Reading the surface of an arsenate reductase with a helical minibinder

A cysteine, set in a loop just before a helix begins, marks the binding site on this arsenate reductase from Cytophagales. An aspartate follows it, and around the pair lie lysines, arginines and neutral polar side chains. The binder is a 78-residue miniprotein. All structures and binding effects described here come from computer modelling, and none has been measured.

Target sequence: MSLKIYGIKNCDTMKRAFQLLEEKGIAYELMDYKKNAPDSALLSSFAEKLGYDTLVNRKGSTFRQLSDAEKALMDSPSTGLPILLQKSSMIKRPIALFPDGSVVAGLDGLMEKVK

Starting binder sequence: NDYFDPEAGAEKRLREYQAEYRKVLREYRRKLRAYRRKGGRSAKLAKELDNLEQDLYDLIDQIEAKEAQLRAIRAAKQ

Computed backbone of the complex, before any changes:
Amino acid sequence: MSLKIYGIKNCDTMKRAFQLLEEKGIAYELMDYKKNAPDSALLSSFAEKLGYDTLVNRKGSTFRQLSDAEKALMDSPSTGLPILLQKSSMIKRPIALFPDGSVVAGLDGLMEKVK
Amino acid sequence: NDYFDPEAGAEKRLREYQAEYRKVLREYRRKLRAYRRKGGRSAKLAKELDNLEQDLYDLIDQIEAKEAQLRAIRAAKQ
Repeated sequence: MSLKIYGIKNCDTMKRAFQLLEEKGIAYELMDYKKNAPDSALLSSFAEKLGYDTLVNRKGSTFRQLSDAEKALMDSPSTGLPILLQKSSMIKRPIALFPDGSVVAGLDGLMEKVK
Repeated sequence: NDYFDPEAGAEKRLREYQAEYRKVLREYRRKLRAYRRKGGRSAKLAKELDNLEQDLYDLIDQIEAKEAQLRAIRAAKQ
């Protein structure tokens, strides 16, 4: 089992994550949300390990363009996770899943984990 | 390399995101026309359009972040 890095390939945060891992000589597999949409079980596992609020990117334009009703649905994992499955741009990136099963979120979390 | 010349690196990245934005926008418009020709009833095209819309929003976010980075770099040189 190898380190898996989840996210959207074409963004600065992901490029910086790849550079960090490559500079440290750490092998990884990119799990691009746009090529291979995460399934419900994976997102539920991330929500449980990281916290649902950590999993939702509220700062991007995809979230800002949601209707008020959709934004309200994002307040709870039971209603928000199905929307995340449909709109992967709102899923936190990067998310690193390590071979030991541990999960970290964000570039800062990744940098701390790999030193 | 971005950290040897941060301004040049940010400018290059901005141009790359802008080019990708134009490419995705062309594809979006093409699929939107196809969707309308089918009377707005193709679930496959609706999903593809939603995905392209998300891509455009992601690129807008990257472009705005890079423009802000460039403003900060240039301000620090003054």

In the starting model, the binder's first helix brings Arg13 and Tyr17 to target Asp12, next to that cysteine, Cys11. Its second helix runs past target Lys87, Lys34 and Ser61 before reaching the same spot. Each variant is made from the template, meaning the best design so far, and is compared with it.

Introduced into the starting template, Asp61Tyr produces a large loss in predicted binding. Binder Asp61, in the second helix, lies against target Gly60 and Ser61, hydrogen bonds to the serine's backbone and side chain, and forms a salt bridge with target Arg64. The tyrosine variant cannot be placed reliably on the target. A bulky neutral ring probably cannot stand in for a compact carboxylate here, and the template is unchanged.

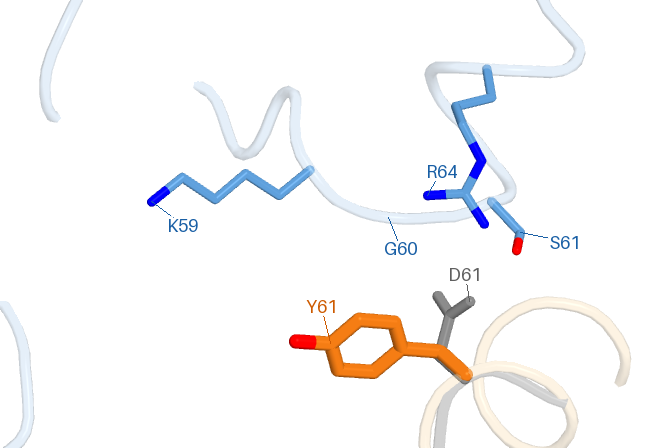
Asp61Tyr is laid onto the earlier pose, with the old side chain in gray, the new one in orange, and target Lys59, Gly60, Ser61 and Arg64 in blue. These views use one predicted model apiece and draw its polar contacts as dashes; the text counts only contacts that most of the models share.

With Gln62Glu applied, binding is predicted to be greatly enhanced. Both side chains reach from the second helix to rest on target Cys11 and hydrogen bond to the backbone of Asp12. Glutamate brings a like charge close to that aspartate, but the exposed backbone NH groups at the start of a helix suit an anion, which may outweigh the repulsion. This variant becomes the template.

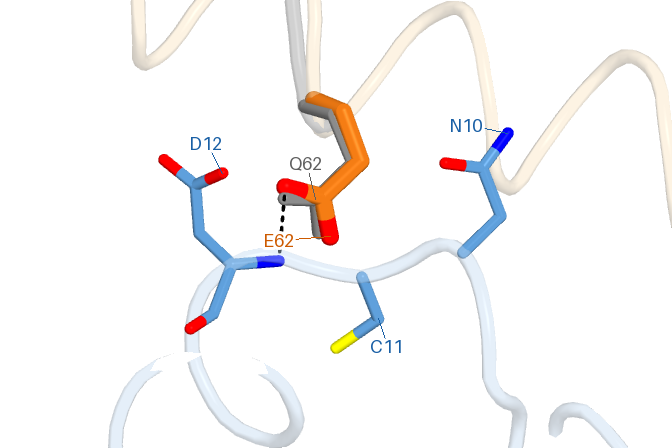
Gln62Glu is shown with target Asn10, Cys11 and Asp12.

Introducing Pro6Ser + Asp50Asn is expected to raise binding. Binder loop position 6 has no lasting contact with the target in either form. In the second helix, position 50 trades a salt bridge with target Lys87 for hydrogen bonds to that lysine and the Gln86 backbone. Binder Phe4 also settles against target Asp12, Lys15 and Arg16, perhaps because losing proline frees the loop. Neither mutation can be credited alone, and both are carried forward.

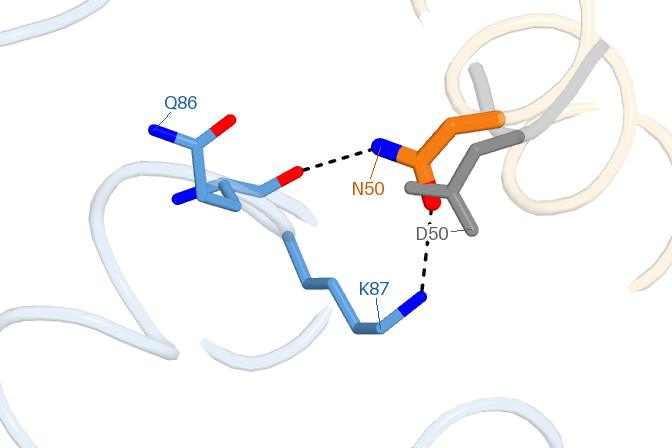
Asp50Asn is shown with target Gln86 and Lys87.

The modelled interaction between the target and the Leu32Arg variant is essentially unaffected. Neither leucine nor arginine engages the target from this first-helix position, so the added charge appears to find no partner there. The template keeps leucine.

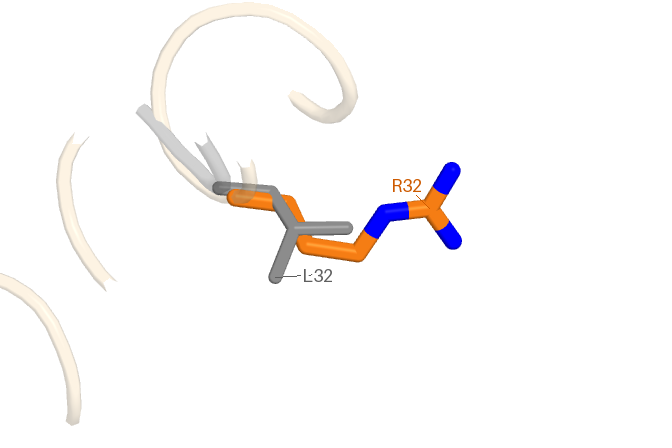
Leu32Arg is shown with no target residue near enough to draw.

Placed in the template, Asn51Gln produces no net change in computed binding. This second-helix amide grazes target Lys34 and Gln86 before the mutation, and Lys34 and Ser88 after it. Binder Asp55 gains packing against that lysine, but the longer amide remains peripheral and is not kept.

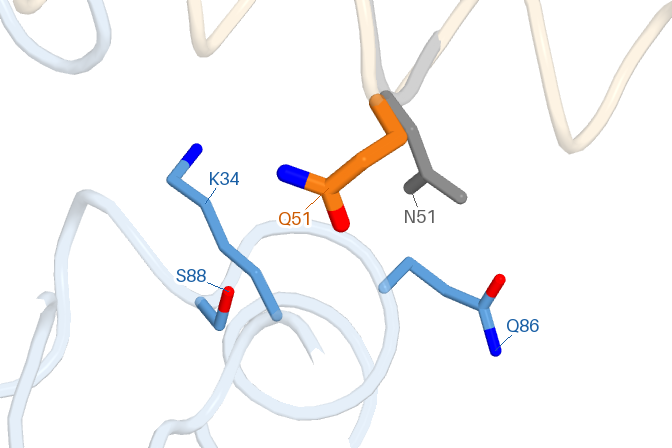
Asn51Gln is shown with target Lys34, Gln86 and Ser88.

With Asp5Tyr + Gln54Glu applied, predicted binding is reduced. Binder loop residue Asp5 gives up its salt bridge with target Arg16, which tyrosine only brushes. In the second helix, Gln54 hydrogen bonds to the backbone of target Gln86, Ser88 and Ser89. Glutamate keeps the serine bonds and gains a salt bridge with target Lys34, but both it and binder Asn50 lose the Gln86 backbone. A carboxylate cannot donate a hydrogen bond as an amide does, though the cost could lie with either mutation. Both are discarded.

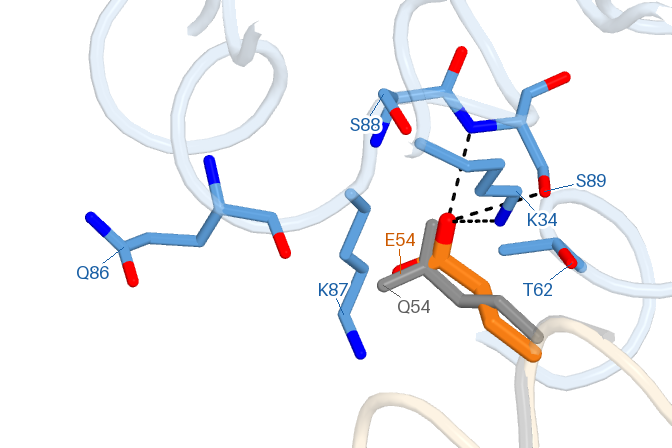
Gln54Glu is shown with target Lys34, Thr62 and Gln86 through Ser89.

Introducing Gln54Met + Asp58Gly is predicted to lower binding. Methionine still leans on target Lys87 but makes none of the glutamine's hydrogen bonds. One turn along the binder helix, glycine removes the bond from Asp58 to target Ser89 and may also loosen the helix. The lost polar contacts plausibly explain the decline, although the two effects cannot be separated. The template stands.

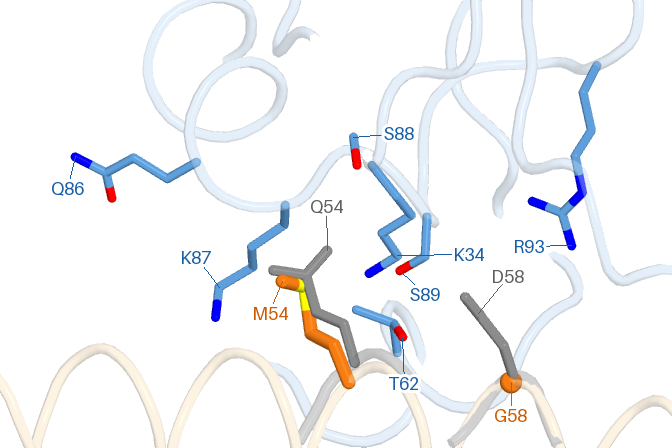
Gln54Met + Asp58Gly is shown with target Lys34, Thr62, Gln86 through Ser89, and Arg93.

The computed interaction between the target and the Asp58Tyr variant suffers. The ring exchanges the hydrogen bond to target Ser89 for packing against Ile8, Asn10 and Cys11, and binder Phe4, Arg13 and Tyr17 gain hydrogen bonds. Along the second helix, however, Asn50 loses its bond to target Lys87, Gln54 its bond to the Gln86 backbone, and Asp61 its salt bridge with Arg64. Making room for the ring seems to shift the binder off more valuable contacts, and Asp58 stays.

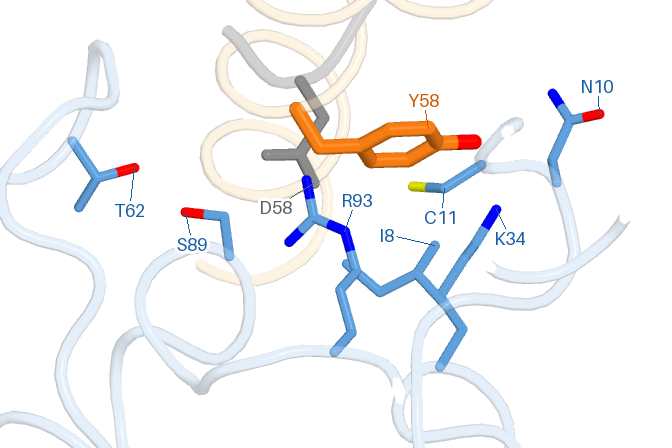
Asp58Tyr is shown with target residues including Ile8, Asn10, Cys11 and Ser89.

Introduced into the template, Gln54Val + Glu62Asp produces a large loss in modelled binding. Valine touches target Thr62 and Lys87 but cannot replace the glutamine's hydrogen bonds. Aspartate, a methylene shorter than glutamate, loses target Cys11 and the Asp12 backbone and only skims Asn10, against which binder Tyr17 no longer packs. Both positions probably need their reach, but their shares of the loss are unknown. Neither mutation is retained.

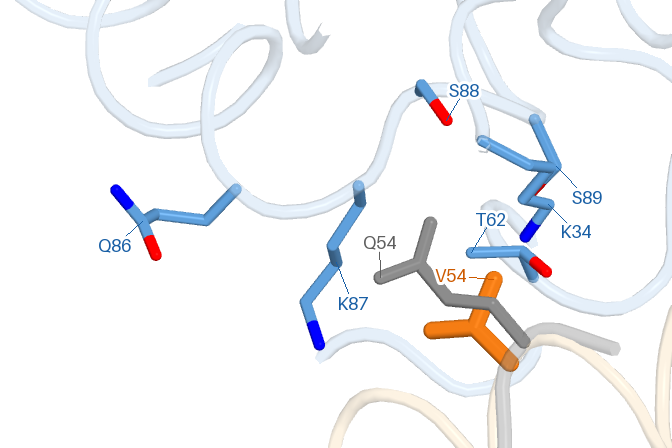
Gln54Val is shown with target Lys34, Thr62 and Gln86 through Ser89.

With Asp61Lys applied, binding is expected to be sharply reduced. The aspartate's network with target Gly60, Ser61 and Arg64 dwindles to a glancing contact with the serine, and a positive charge near that arginine is probably unwelcome. Binder Tyr17, Asp55 and Tyr57 find new contacts, but Tyr17 stops packing against target Asp12 and binder Asn50 loses its hydrogen bonds. The variant is set aside.

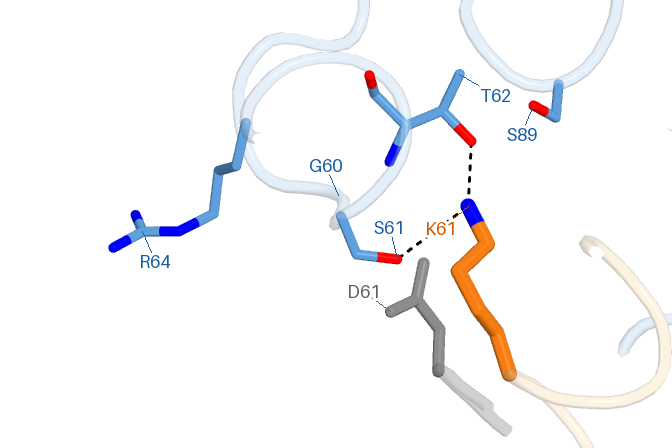
Asp61Lys is shown with target Gly60, Ser61, Thr62, Arg64 and Ser89.

Introducing Glu20Leu + Asp61Asn lowers predicted binding. In the first helix, leucine packs against target Asn10, which glutamate scarcely reaches. Asparagine keeps a hydrogen bond to the target Ser61 side chain but loses the backbone bond, the packing and the Arg64 salt bridge. Since asparagine is close to aspartate in shape, charge seems to matter at binder position 61, though the accompanying mutation clouds the comparison. The pair is dropped.

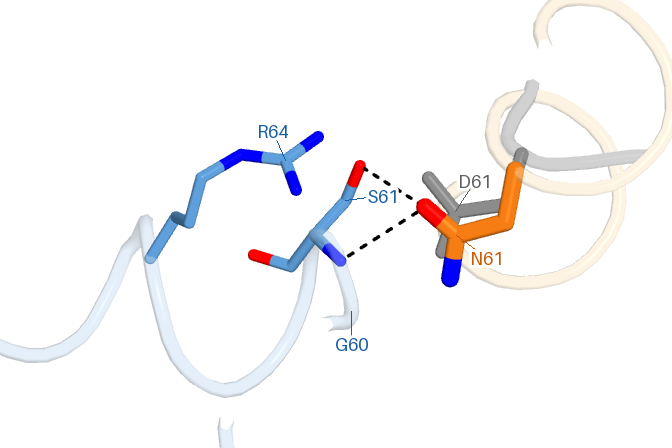
Asp61Asn is shown with target Gly60, Ser61 and Arg64.

The predicted interaction between the target and the Tyr57Asp variant suffers badly. Tyrosine extends from the second helix across target Ser61, Thr62 and Gln65. Aspartate still packs against the first two and adds hydrogen bonds to Thr62 and Gln65, so the contacts alone do not explain so large a loss. Its small surface or poor helix propensity may be responsible. Tyrosine remains in the template.

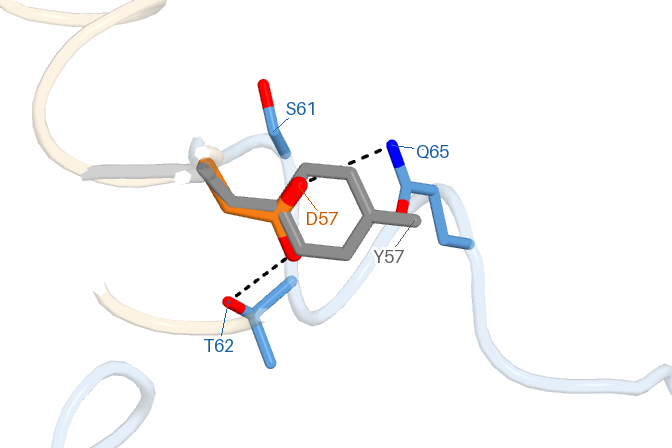
Tyr57Asp is shown with target Ser61, Thr62 and Gln65.

Placed in the template, Asp61Ser produces a steep loss in computed binding. Of the aspartate's contacts, the new serine retains only the hydrogen bond to the backbone of target Ser61. Binder Glu64 takes over the salt bridge with target Arg64, while binder Asn50 and Gln54 lose hydrogen bonds. A nearby charge apparently cannot replace a carboxylate at position 61 itself, and the mutation is not adopted.

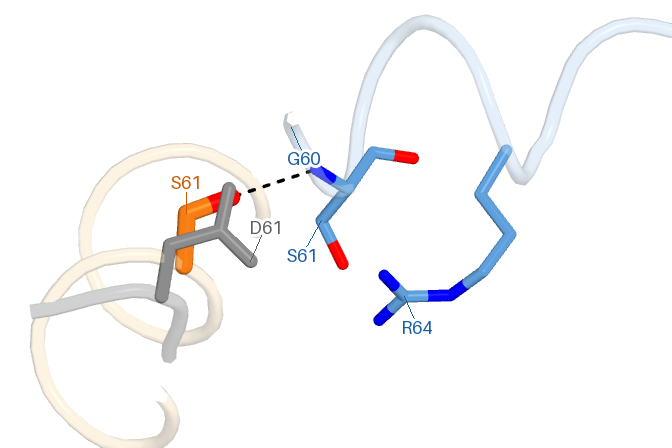
Asp61Ser is shown with target Gly60, Ser61 and Arg64.

With Tyr57Gln applied, binding is predicted to be roughly maintained. Glutamine preserves the packing against target Ser61 and Thr62 and adds a hydrogen bond to the threonine. That bond may offset the packing lost against target Gln65, and between binder Phe4 and target Asp12. The ring appears dispensable, but without a gain the template keeps it.

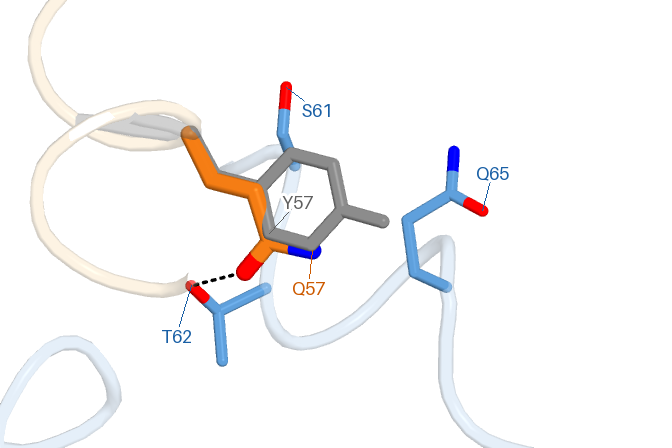
Tyr57Gln is shown with target Ser61, Thr62 and Gln65.

Introducing Tyr57Glu is expected to leave binding intact. Like glutamine, glutamate rests on target Ser61 and Thr62, hydrogen bonds to the threonine and lets go of Gln65. Negative charge is thus tolerated at this position, which suggests that aspartate's difficulty lies in its shortness or its effect on the helix. The template is again unchanged.

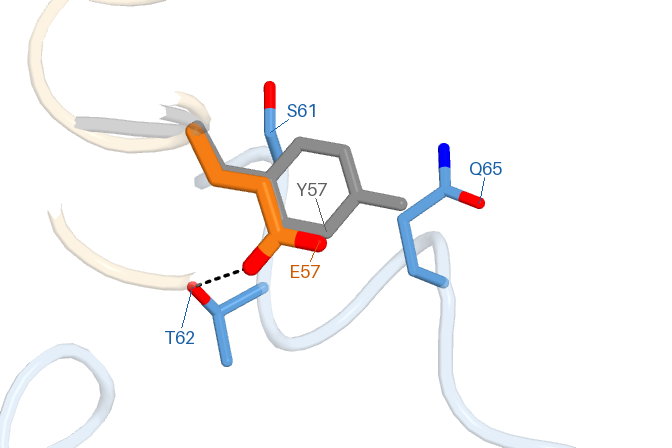
Tyr57Glu is shown with target Ser61, Thr62 and Gln65.

The modelled interaction between the target and the Ala10Leu variant benefits. Neither residue at this first-helix position makes a persistent contact with the target. Elsewhere, binder Arg13 and Lys66 now pack against target Asp12, and binder Tyr17 gains a hydrogen bond to target Lys15. The effect looks indirect, with leucine perhaps firming up the binder's own packing behind these residues. The mutation joins the template.

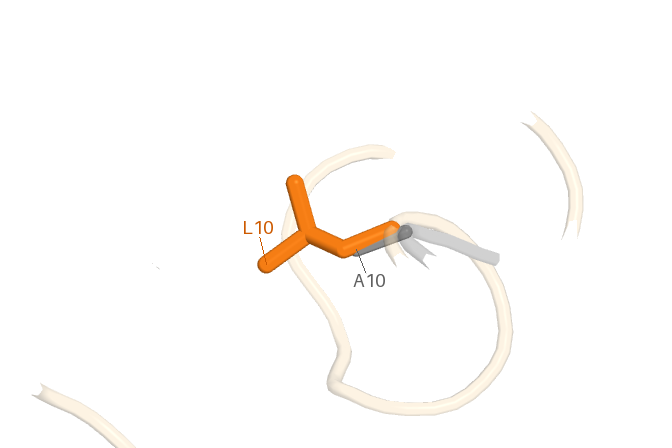
Ala10Leu is shown with no target residue near enough to draw.

Introduced into this template, Glu20Tyr produces no net change in predicted binding. Tyrosine, like glutamate, makes only fleeting contact with target Asn10. Binder Tyr57 gains packing against target Thr62, but the new ring seems to find little surface to cover and is not kept.

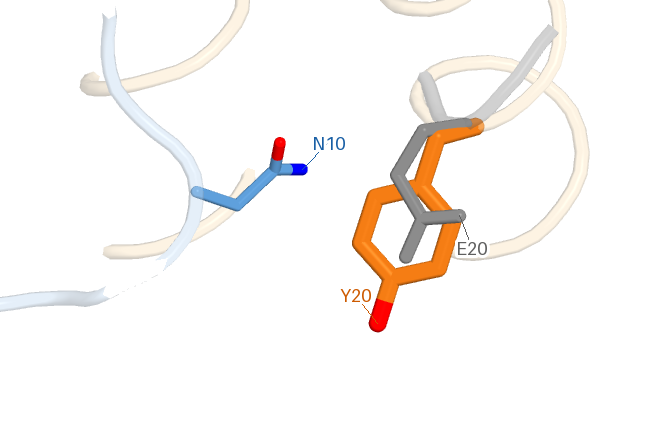
Glu20Tyr is shown with target Asn10.

The best design overall carries Pro6Ser + Ala10Leu + Asp50Asn + Gln62Glu. Its predicted binding is far better than that of the starting design, and its interface is modelled with confidence.

Final binder sequence: NDYFDSEAGLEKRLREYQAEYRKVLREYRRKLRAYRRKGGRSAKLAKELNNLEQDLYDLIDEIEAKEAQLRAIRAAKQ

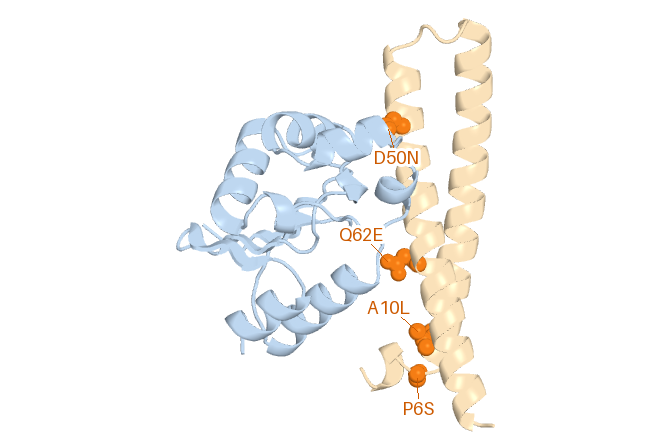
The final complex is shown with the target in pale blue, the binder in pale orange, and the side chains that differ from the start as orange spheres.

Against this target, the predictions favor carboxylates placed where target helices begin. Binder position 62 does best with glutamate, which reaches target Cys11 and the Asp12 backbone despite the neighboring like charge. Binder position 61 does best with aspartate, which engages target Gly60, Ser61 and Arg64 together. Along target Gln86 to Ser89, the favored arrangement is neutral amides at binder positions 50 and 54 with aspartate at 58, although the evidence for the amides comes from paired mutations. Position 57 accepts tyrosine, glutamine or glutamate, all fairly long side chains.

The favored design also surrounds target Asp12 with binder Phe4, Arg13, Tyr17 and Lys66, apparently helped by leucine at position 10, and pairs binder Asp5 and Asp55 with target Arg16 and Lys34, respectively. The single mutations tried at positions 20, 32 and 51 offer no predicted gain. The predictions argue against replacing Asp61, shortening position 57 to aspartate or putting tyrosine at 58, and, less certainly, against shortening Glu62 or giving up the amide at 54. New contacts tend not to pay when they cost the hydrogen bonds of the second helix.